We start with an 88-residue minibinder and its target, a 4a-hydroxytetrahydrobiopterin dehydratase from Bacillaceae. Every structure and every effect on binding here comes from computation, not experiment.

Target: MSDKHKTEDQYEMVPLSQKKLDEALKQSPEWQKVSEQWIAREYKFDNYLDGVYFAKEIGEYAEERQHHPSIKIDYKKVTIKISSWRAKGITELDIEMIKDFDSIYEQ

Starting binder: MSLREKFYRLMDRFLSSKADELMEFYEKAKGLNEEEKKKYMKEVVEYFANKFREYVKENGKFSEEEEKELERLAKENLSGYFYFAFFQ

The two are predicted to dock like this:
């Protein structure tokens, strides 16, 4: 339990190949490549404040992992974009985190 | 935590706050030839290095010597980052 969430500095800074990234995103199908180095998802909410609370939970999780996505709130829509700038792409950490983001949303 | 480790955490947070702006620069670079990309990359690196300098002042208590080193690291690392982004 002391190792529930690894921080960014505990992961290799090795990006997934585009083929491996495509395969990984099949397991997170709401996430899309928005450039060669960034993936993103939009989360929709019935109520504005539910989106704000979601953004707060994402931020707390990101701080625990010491790896921070872009979080944008547009009324009832929250857009999350993530990339590993040191790896110049998407890493296994990013893939793990987007699965956890989705789990937070589905709670 | 060493200054270099602090730099990596600061740059991670900084770049995450610039995701939309980074996408705009990527799209503009796609339309440029090699010489234009080289010139544009230098402008973008300087632009982001200047923004990072401001970010450091707002997000930490660093000595003037530390701030100069953080800016040097930013220029070095942003140059590599945008080179891969523009030229792959």
């Amino acid at each position: 339990m002391s190792d529930k969430h690894k921080t960014e500095d505990q992961y290799e800074m090795v990006p997934l190949s585009q083929k491996k990234l495509d395969e990984a995103l099949k397991q997170s199908p709401e996430w899309q490549k928005v450039s060669e180095q960034w993936i993103a998802r939009e989360y929709k909410f019935d109520n504005y404040l539910d989106g704000v609370y979601f953004a707060k939970e994402i931020g707390e999780y990101a701080e625990e992992r010491q790896h921070h996505p872009s979080i944008k709130i547009d009324y009832k829509k929250v857009t999350i974009k993530i990339s590993s700038w040191r790896a110049k792409g998407i890493t296994e950490l990013d893939i793990e985190m987007i699965k956890d983001f989705d789990s937070i949303y589905e709670q | 935590m060493s200054l270099r480790e602090k730099f990596y955490r600061l740059m991670d947070r900084f770049l995450s706050s610039k995701a939309d702006e980074l996408m705009e620069f990527y799209e503009k670079a796609k339309g440029l030839n090699e010489e234009e990309k080289k010139k544009y990359m230098k402008e973008v690196v300087e632009y982001f290095a200047n923004k990072f300098r401001e970010y450091v002042k707002e997000n930490g208590k660093f000595s003037e010597e530390e701030e100069k080193e953080l800016e040097r690291l930013a220029k070095e690392n942003l140059s590599g980052y945008f080179y891969f982004a523009f030229f792959q």

The binder lays helices 1 and 3 against the target. Binder F7, Y8, M11, L15, N77 and Y81 gather around target W85, while binder D12 hydrogen-bonds to target H67 and H68. Farther along, binder A19, L22 and M23 cover target W38. Each candidate mutates the best binder so far, which we call the template.

## Candidate 1: A19V

Binder A19, in helix 1, rests against target W38. Our calculations indicate that A19V is roughly neutral toward complex formation. Valine also reaches target S70 and K81, but the extra contact brings no clear benefit, so the template stays.

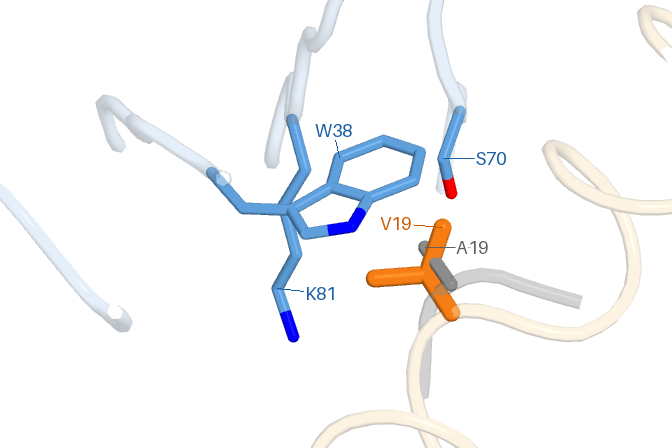
A19V beside target W38, S70 and K81, with the old side chain gray, the new one orange and target residues blue. Only one of the repeated predictions is pictured each time, with dashes for its possible hydrogen bonds; only those that persist from model to model count as bonds in the text.

## Candidate 2: A85V

Binder A85, in helix 3, only grazes target Q37. We try A85V; binding rises sharply, per the model. Valine sits against that glutamine, probably filling space that alanine leaves open. Binder M23 also gains contact with target K81, and binder Y81 with target K88. This becomes the template.

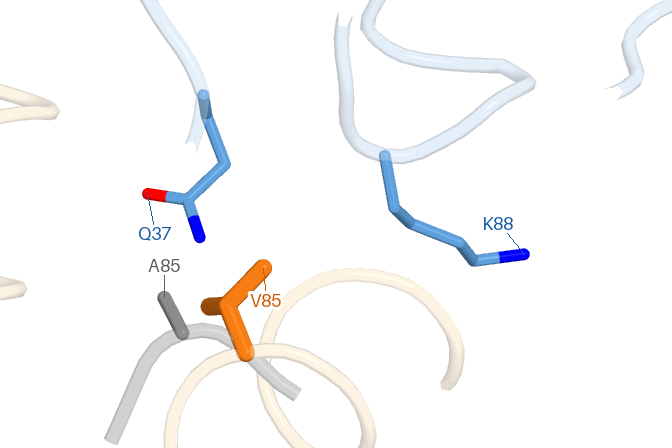
A85V with target Q37 and K88.

## Candidate 3: Y81M

Binder Y81, in helix 3, lies against target W85 and K88. Y81M leaves us with a much weaker predicted binder. It cannot be placed reliably on the target, suggesting that flexible methionine is a poor substitute for tyrosine's ring and hydroxyl.

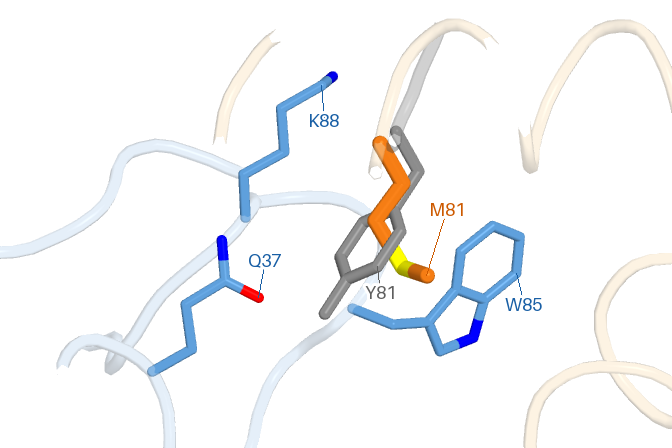
Y81M with target Q37, W85 and K88.

## Candidate 4: A19V+F84Q

Binder A19 now touches target W38 and K81, and binder F84 leans on target K88. Here's the takeaway: predicted binding deteriorates greatly. Valine adds target S70, and glutamine still meets target K88, though it may cover the lysine's carbon chain less well than a ring does.

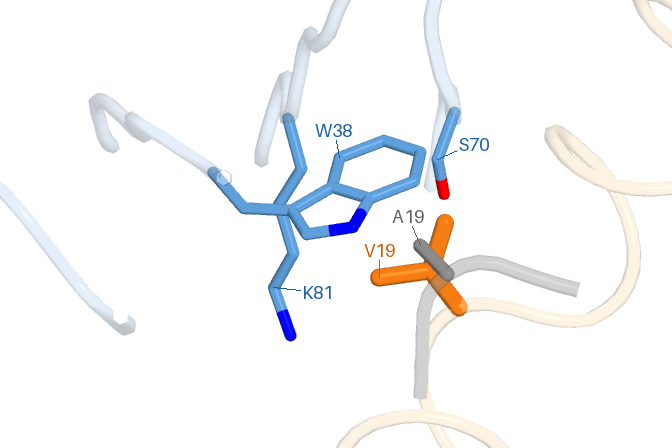
A19V with target W38, S70 and K81.

## Candidate 5: D12S+A19I+Y26Q

Along helix 1, binder D12 hydrogen-bonds to target H67 and H68, binder A19 touches target W38 and K81, and binder Y26 hydrogen-bonds to target E36. Our calculations indicate that the trio strongly disfavors complex formation. Serine bonds to target W85 instead, glutamine switches to target Q37, and isoleucine adds target S70. Losing the histidine bonds is a plausible cause, though it is not isolated.

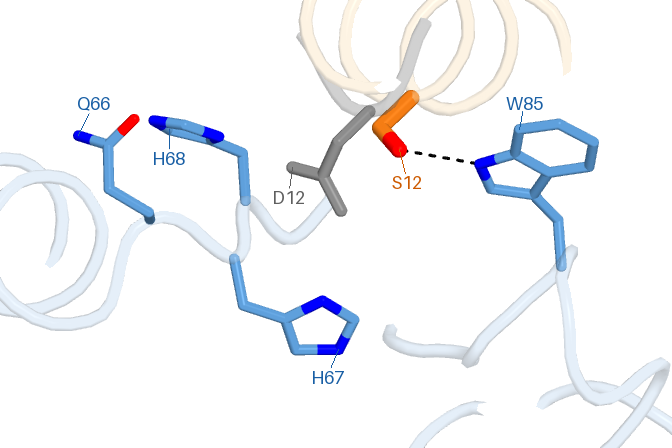
D12S with target Q66, H67, H68 and W85.

## Candidate 6: A19V

Binder A19 meets target W38 and K81 in the template carrying A85V. We try A19V alone; binding drops, per the model. Valine again adds target S70, while binder M23 loses target K81. This mutation was neutral earlier, so its effect seems to depend on its surroundings. Candidate 4 falls further, which suggests F84Q carries its own cost.

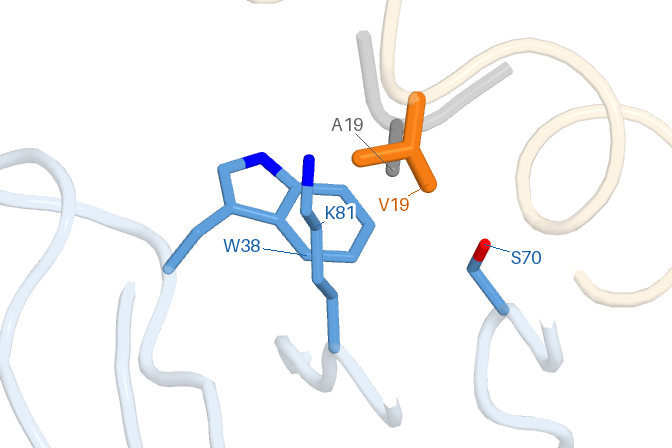
A19V among target W38, S70 and K81.

## Candidate 7: F7W+R9V+R13V

Binder F7 touches target W85, while binder R9 and R13 form salt bridges with target D9 and E63. These mutations leave the binder far weaker in prediction, with no dependable placement. Valine cannot form either salt bridge, but the bulkier tryptophan may also contribute.

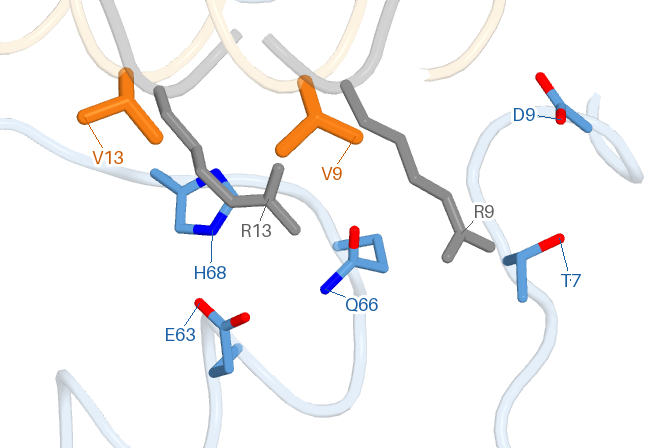
R9V and R13V with target T7, D9, E63, Q66 and H68.

## Candidate 8: N50D+Y81F

Binder N50, in helix 2, makes no lasting target contact; binder Y81 touches target W85 and K88. The takeaway for this pair: computed binding deteriorates badly. No convincing bound arrangement emerges. The tyrosine hydroxyl may matter, but we cannot separate its loss from the added charge.

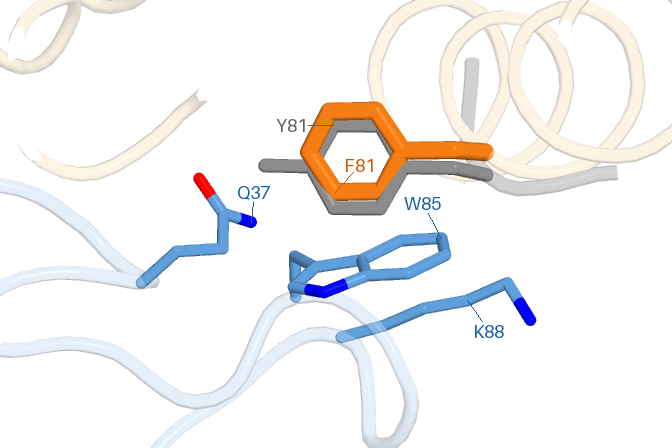
Y81F with target Q37, W85 and K88.

## Candidate 9: D20V+Y81E+V85Q

Binder D20 forms a salt bridge with target K81, binder Y81 meets target W85 and K88, and binder V85 meets target Q37. Our calculations indicate that this set heavily disfavors complex formation. The binder's position becomes uncertain. Removing a charge pair and making two packing residues more polar could each hurt.

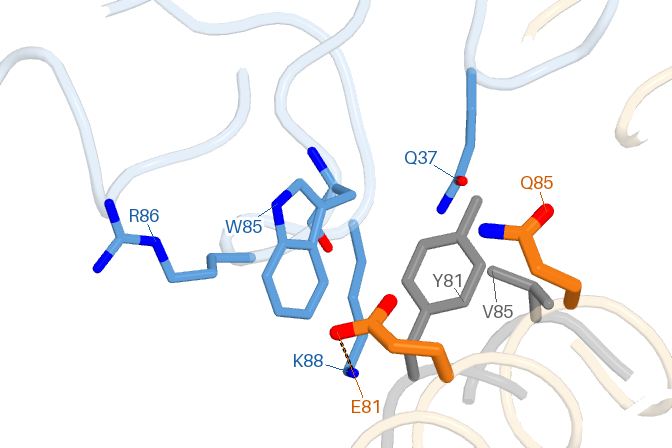
Y81E and V85Q with target Q37, W85, R86 and K88.

## Candidate 10: E5Q+A19V+M23L

Binder E5 has no regular target partner, binder A19 touches target W38 and K81, and binder M23 spans target V34, S35, W38 and K81. We try all three mutations; modelled binding rises. Glutamine brushes target D9, valine adds target S70, and leucine keeps target V34 and W38. Leucine may suit the neighboring valine better, or removing a negative charge near target D9 may help. All three enter the template.

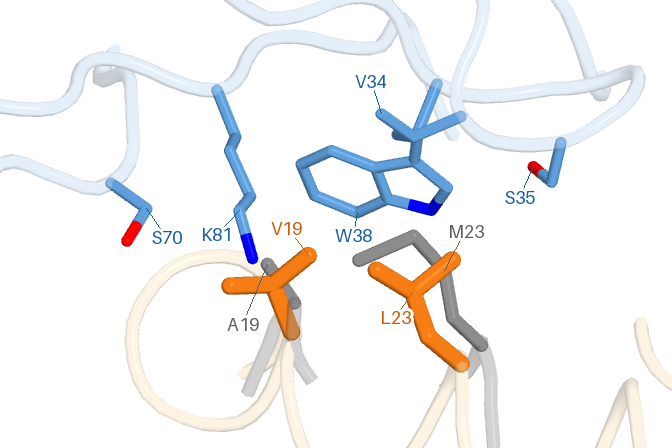
M23L and A19V with target V34, S35, W38, S70 and K81.

## Candidate 11: D12K

Binder D12 hydrogen-bonds to target H67 and the backbone of target H68, and touches target W85. D12K leaves a binder predicted to be much weaker. Its bound position is unresolved. Lysine is longer, positive and unable to accept hydrogen bonds, which probably makes it a poor match for this loop.

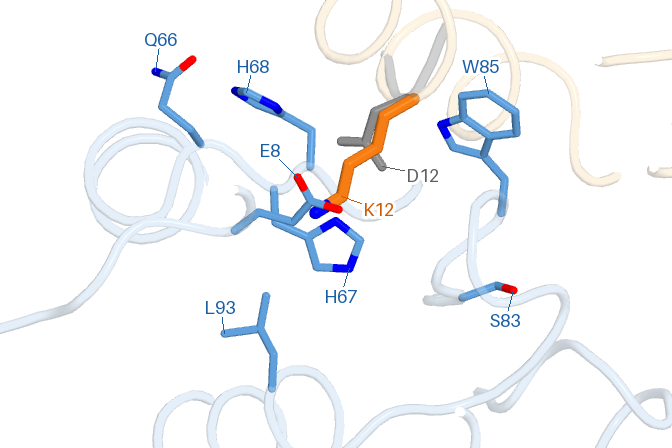
D12K laid onto the earlier design's pose, with target E8, Q66, H67, H68, S83, W85 and L93.

## Candidate 12: Y55F

Binder Y55, in helix 2, does not consistently touch the target. Here's the takeaway for Y55F: predicted binding holds about steady. Phenylalanine stays off the interface too, so this hydroxyl appears dispensable. We keep the template.

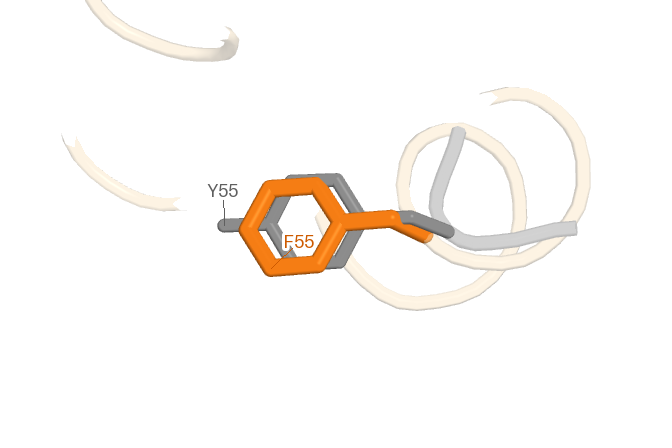
Y55F, with no target residue near enough to draw.

## Candidate 13: R9S+F84E+Q88R

Binder R9 pairs with target D9 and hydrogen-bonds to target Q66. Binder F84 rests on target K88, and the binder's terminal Q88 hydrogen-bonds to target E36 and Q37. Our calculations indicate that these mutations disfavor complex formation. Serine loses both partners, glutamate touches target K88 without a salt bridge, and arginine only skims target E36. The new charges look complementary but apparently fail to replace the lost bonds.

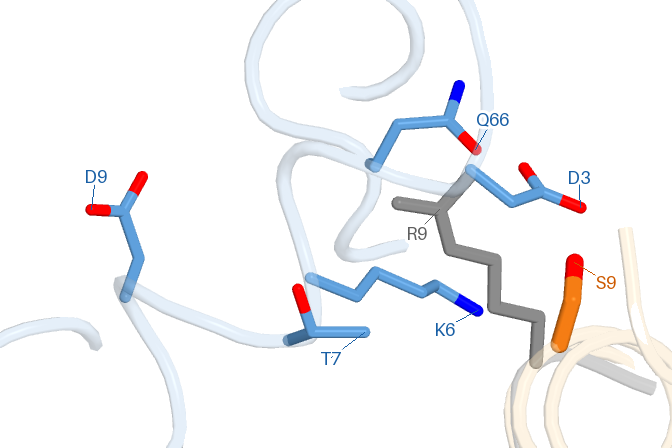
R9S with target D3, K6, T7, D9 and Q66.

## Candidate 14: L15F+G80A

Binder L15 sits against target W85, and binder G80 grazes target K88. We try L15F+G80A; binding drops, per the model. Both positions keep their partners, but binder D12 loses contact with target W85, and binder S16 its bond to the backbone of target H68. Added bulk may disturb the fit.

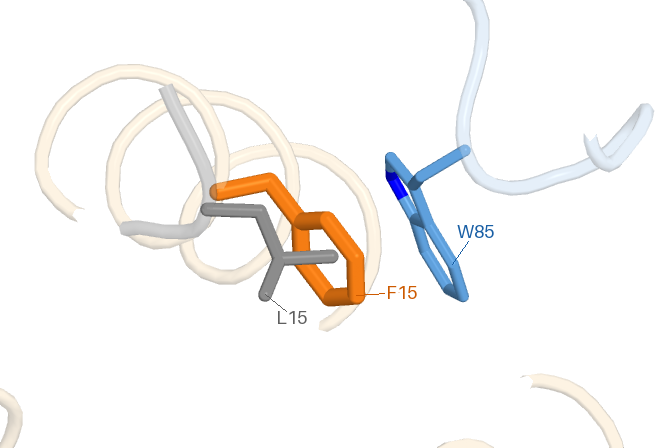
L15F with target W85.

## Candidate 15: Y8E+V85Y

Binder Y8 lies across target W85 and R86, and binder V85 against target Q37. The pair leaves us a weaker predicted binder. Glutamate gains a salt bridge to target R86, and tyrosine still meets target Q37. However, binder L23 loses target W38 and binder Y81 loses target K88, so lost packing may outweigh the new charge pair.

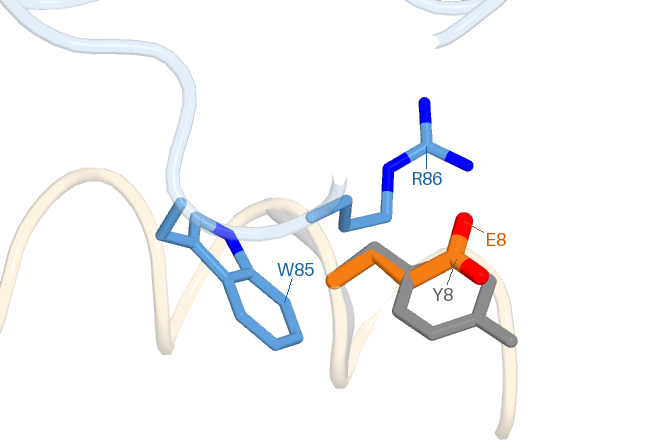
Y8E with target W85 and R86.

## Candidate 16: R13K+N77T

Binder R13 hydrogen-bonds to target Q66 and leans on target H68; binder N77 touches target W85. The takeaway here: computed binding deteriorates. Lysine forms a salt bridge with target E63, and threonine keeps target W85. The cost may lie nearby, where binder D12 lets go of target H67, and binder F7 of target W85.

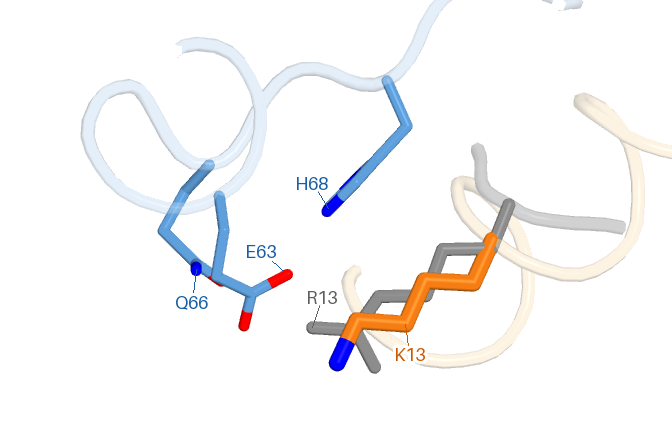
R13K with target E63, Q66 and H68.

## Candidate 17: F7W

Binder F7, early in helix 1, borders target W85. Our calculations indicate that F7W strongly disfavors complex formation. The new ring still touches target W85, but binder N77 no longer does. Crowding is possible, though the contacts hardly explain so large a drop.

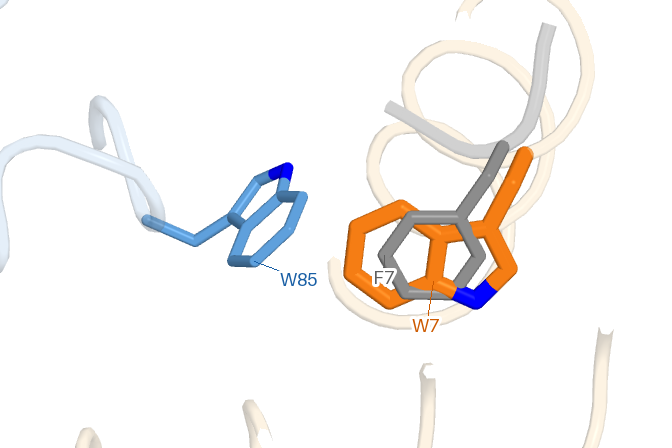
F7W with target W85.

## Candidate 18: E27D+A74G

Neither binder E27, in helix 1, nor binder A74, in helix 3, keeps contact with the target. We try E27D+A74G; binding rises, per the model. The smaller residues also stay off the interface, so contacts do not explain the gain. Both mutations join the template.

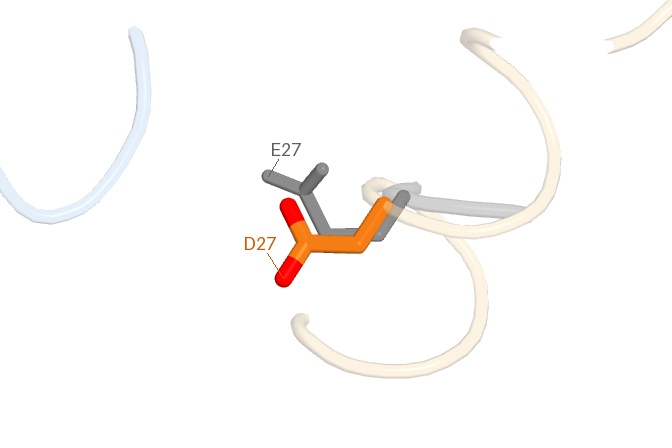
E27D, with no target residue near enough to draw.

## Candidate 19: D12L

Binder D12 still bonds to target H67 and the backbone of target H68, beside target W85. D12L leaves a far weaker binder in our predictions, with no trustworthy placement. Leucine branches like aspartate but lacks its oxygens, pointing again to the hydrogen bonds.

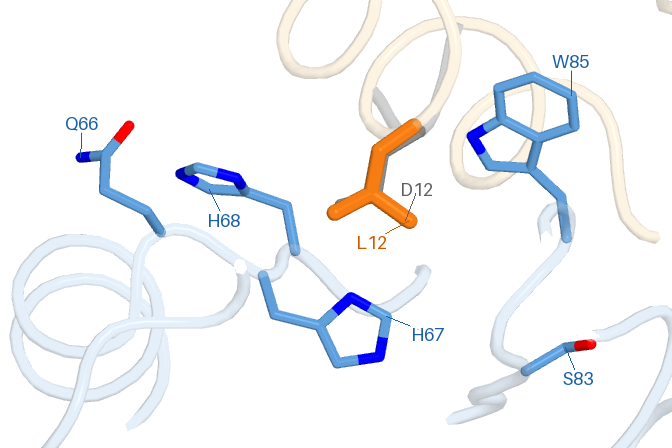
D12L laid onto the earlier design's pose, with target Q66, H67, H68, S83 and W85.

## The final design

Candidate 18 is the best overall. It carries E5Q+A19V+M23L+E27D+A74G+A85V, has a confidently modelled interface, and is predicted to bind far better than the start.

Final binder: MSLRQKFYRLMDRFLSSKVDELLEFYDKAKGLNEEEKKKYMKEVVEYFANKFREYVKENGKFSEEEEKELERLGKENLSGYFYFVFFQ

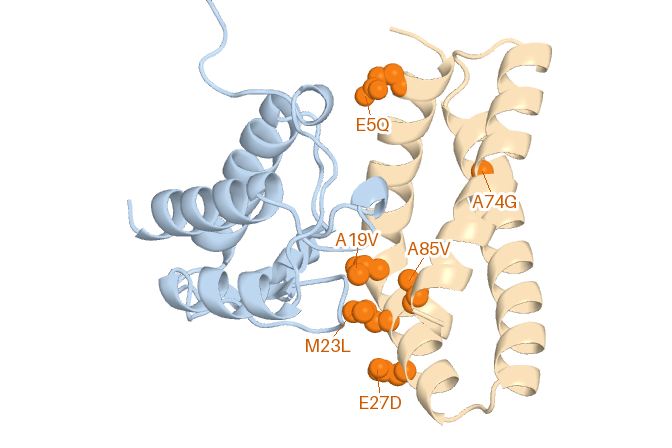
The whole final complex, with the target pale blue, the binder pale orange and side chains that differ from the start as orange spheres.

So what does this target want? The predictions favor a close-fitting, largely aromatic and nonpolar pocket around target W85, built from binder F7, Y8, M11, L15, N77 and Y81. They favor aspartate at binder position 12 for the target's H67–H68 loop. The preferred design also keeps arginines at binder positions 9 and 13, and binder D20 opposite target K72 and K81.

Over target W38, the predictions favor aliphatic side chains at binder positions 19, 22 and 23, although A19V comes out ahead only alongside E5Q+M23L. On helix 3, they favor valine at position 85 against target Q37, and phenylalanine at 84 against target K88.

They argue against replacing binder D12 or Y81, enlarging the residues around target W85, and giving up existing packing or hydrogen bonds for a new salt bridge.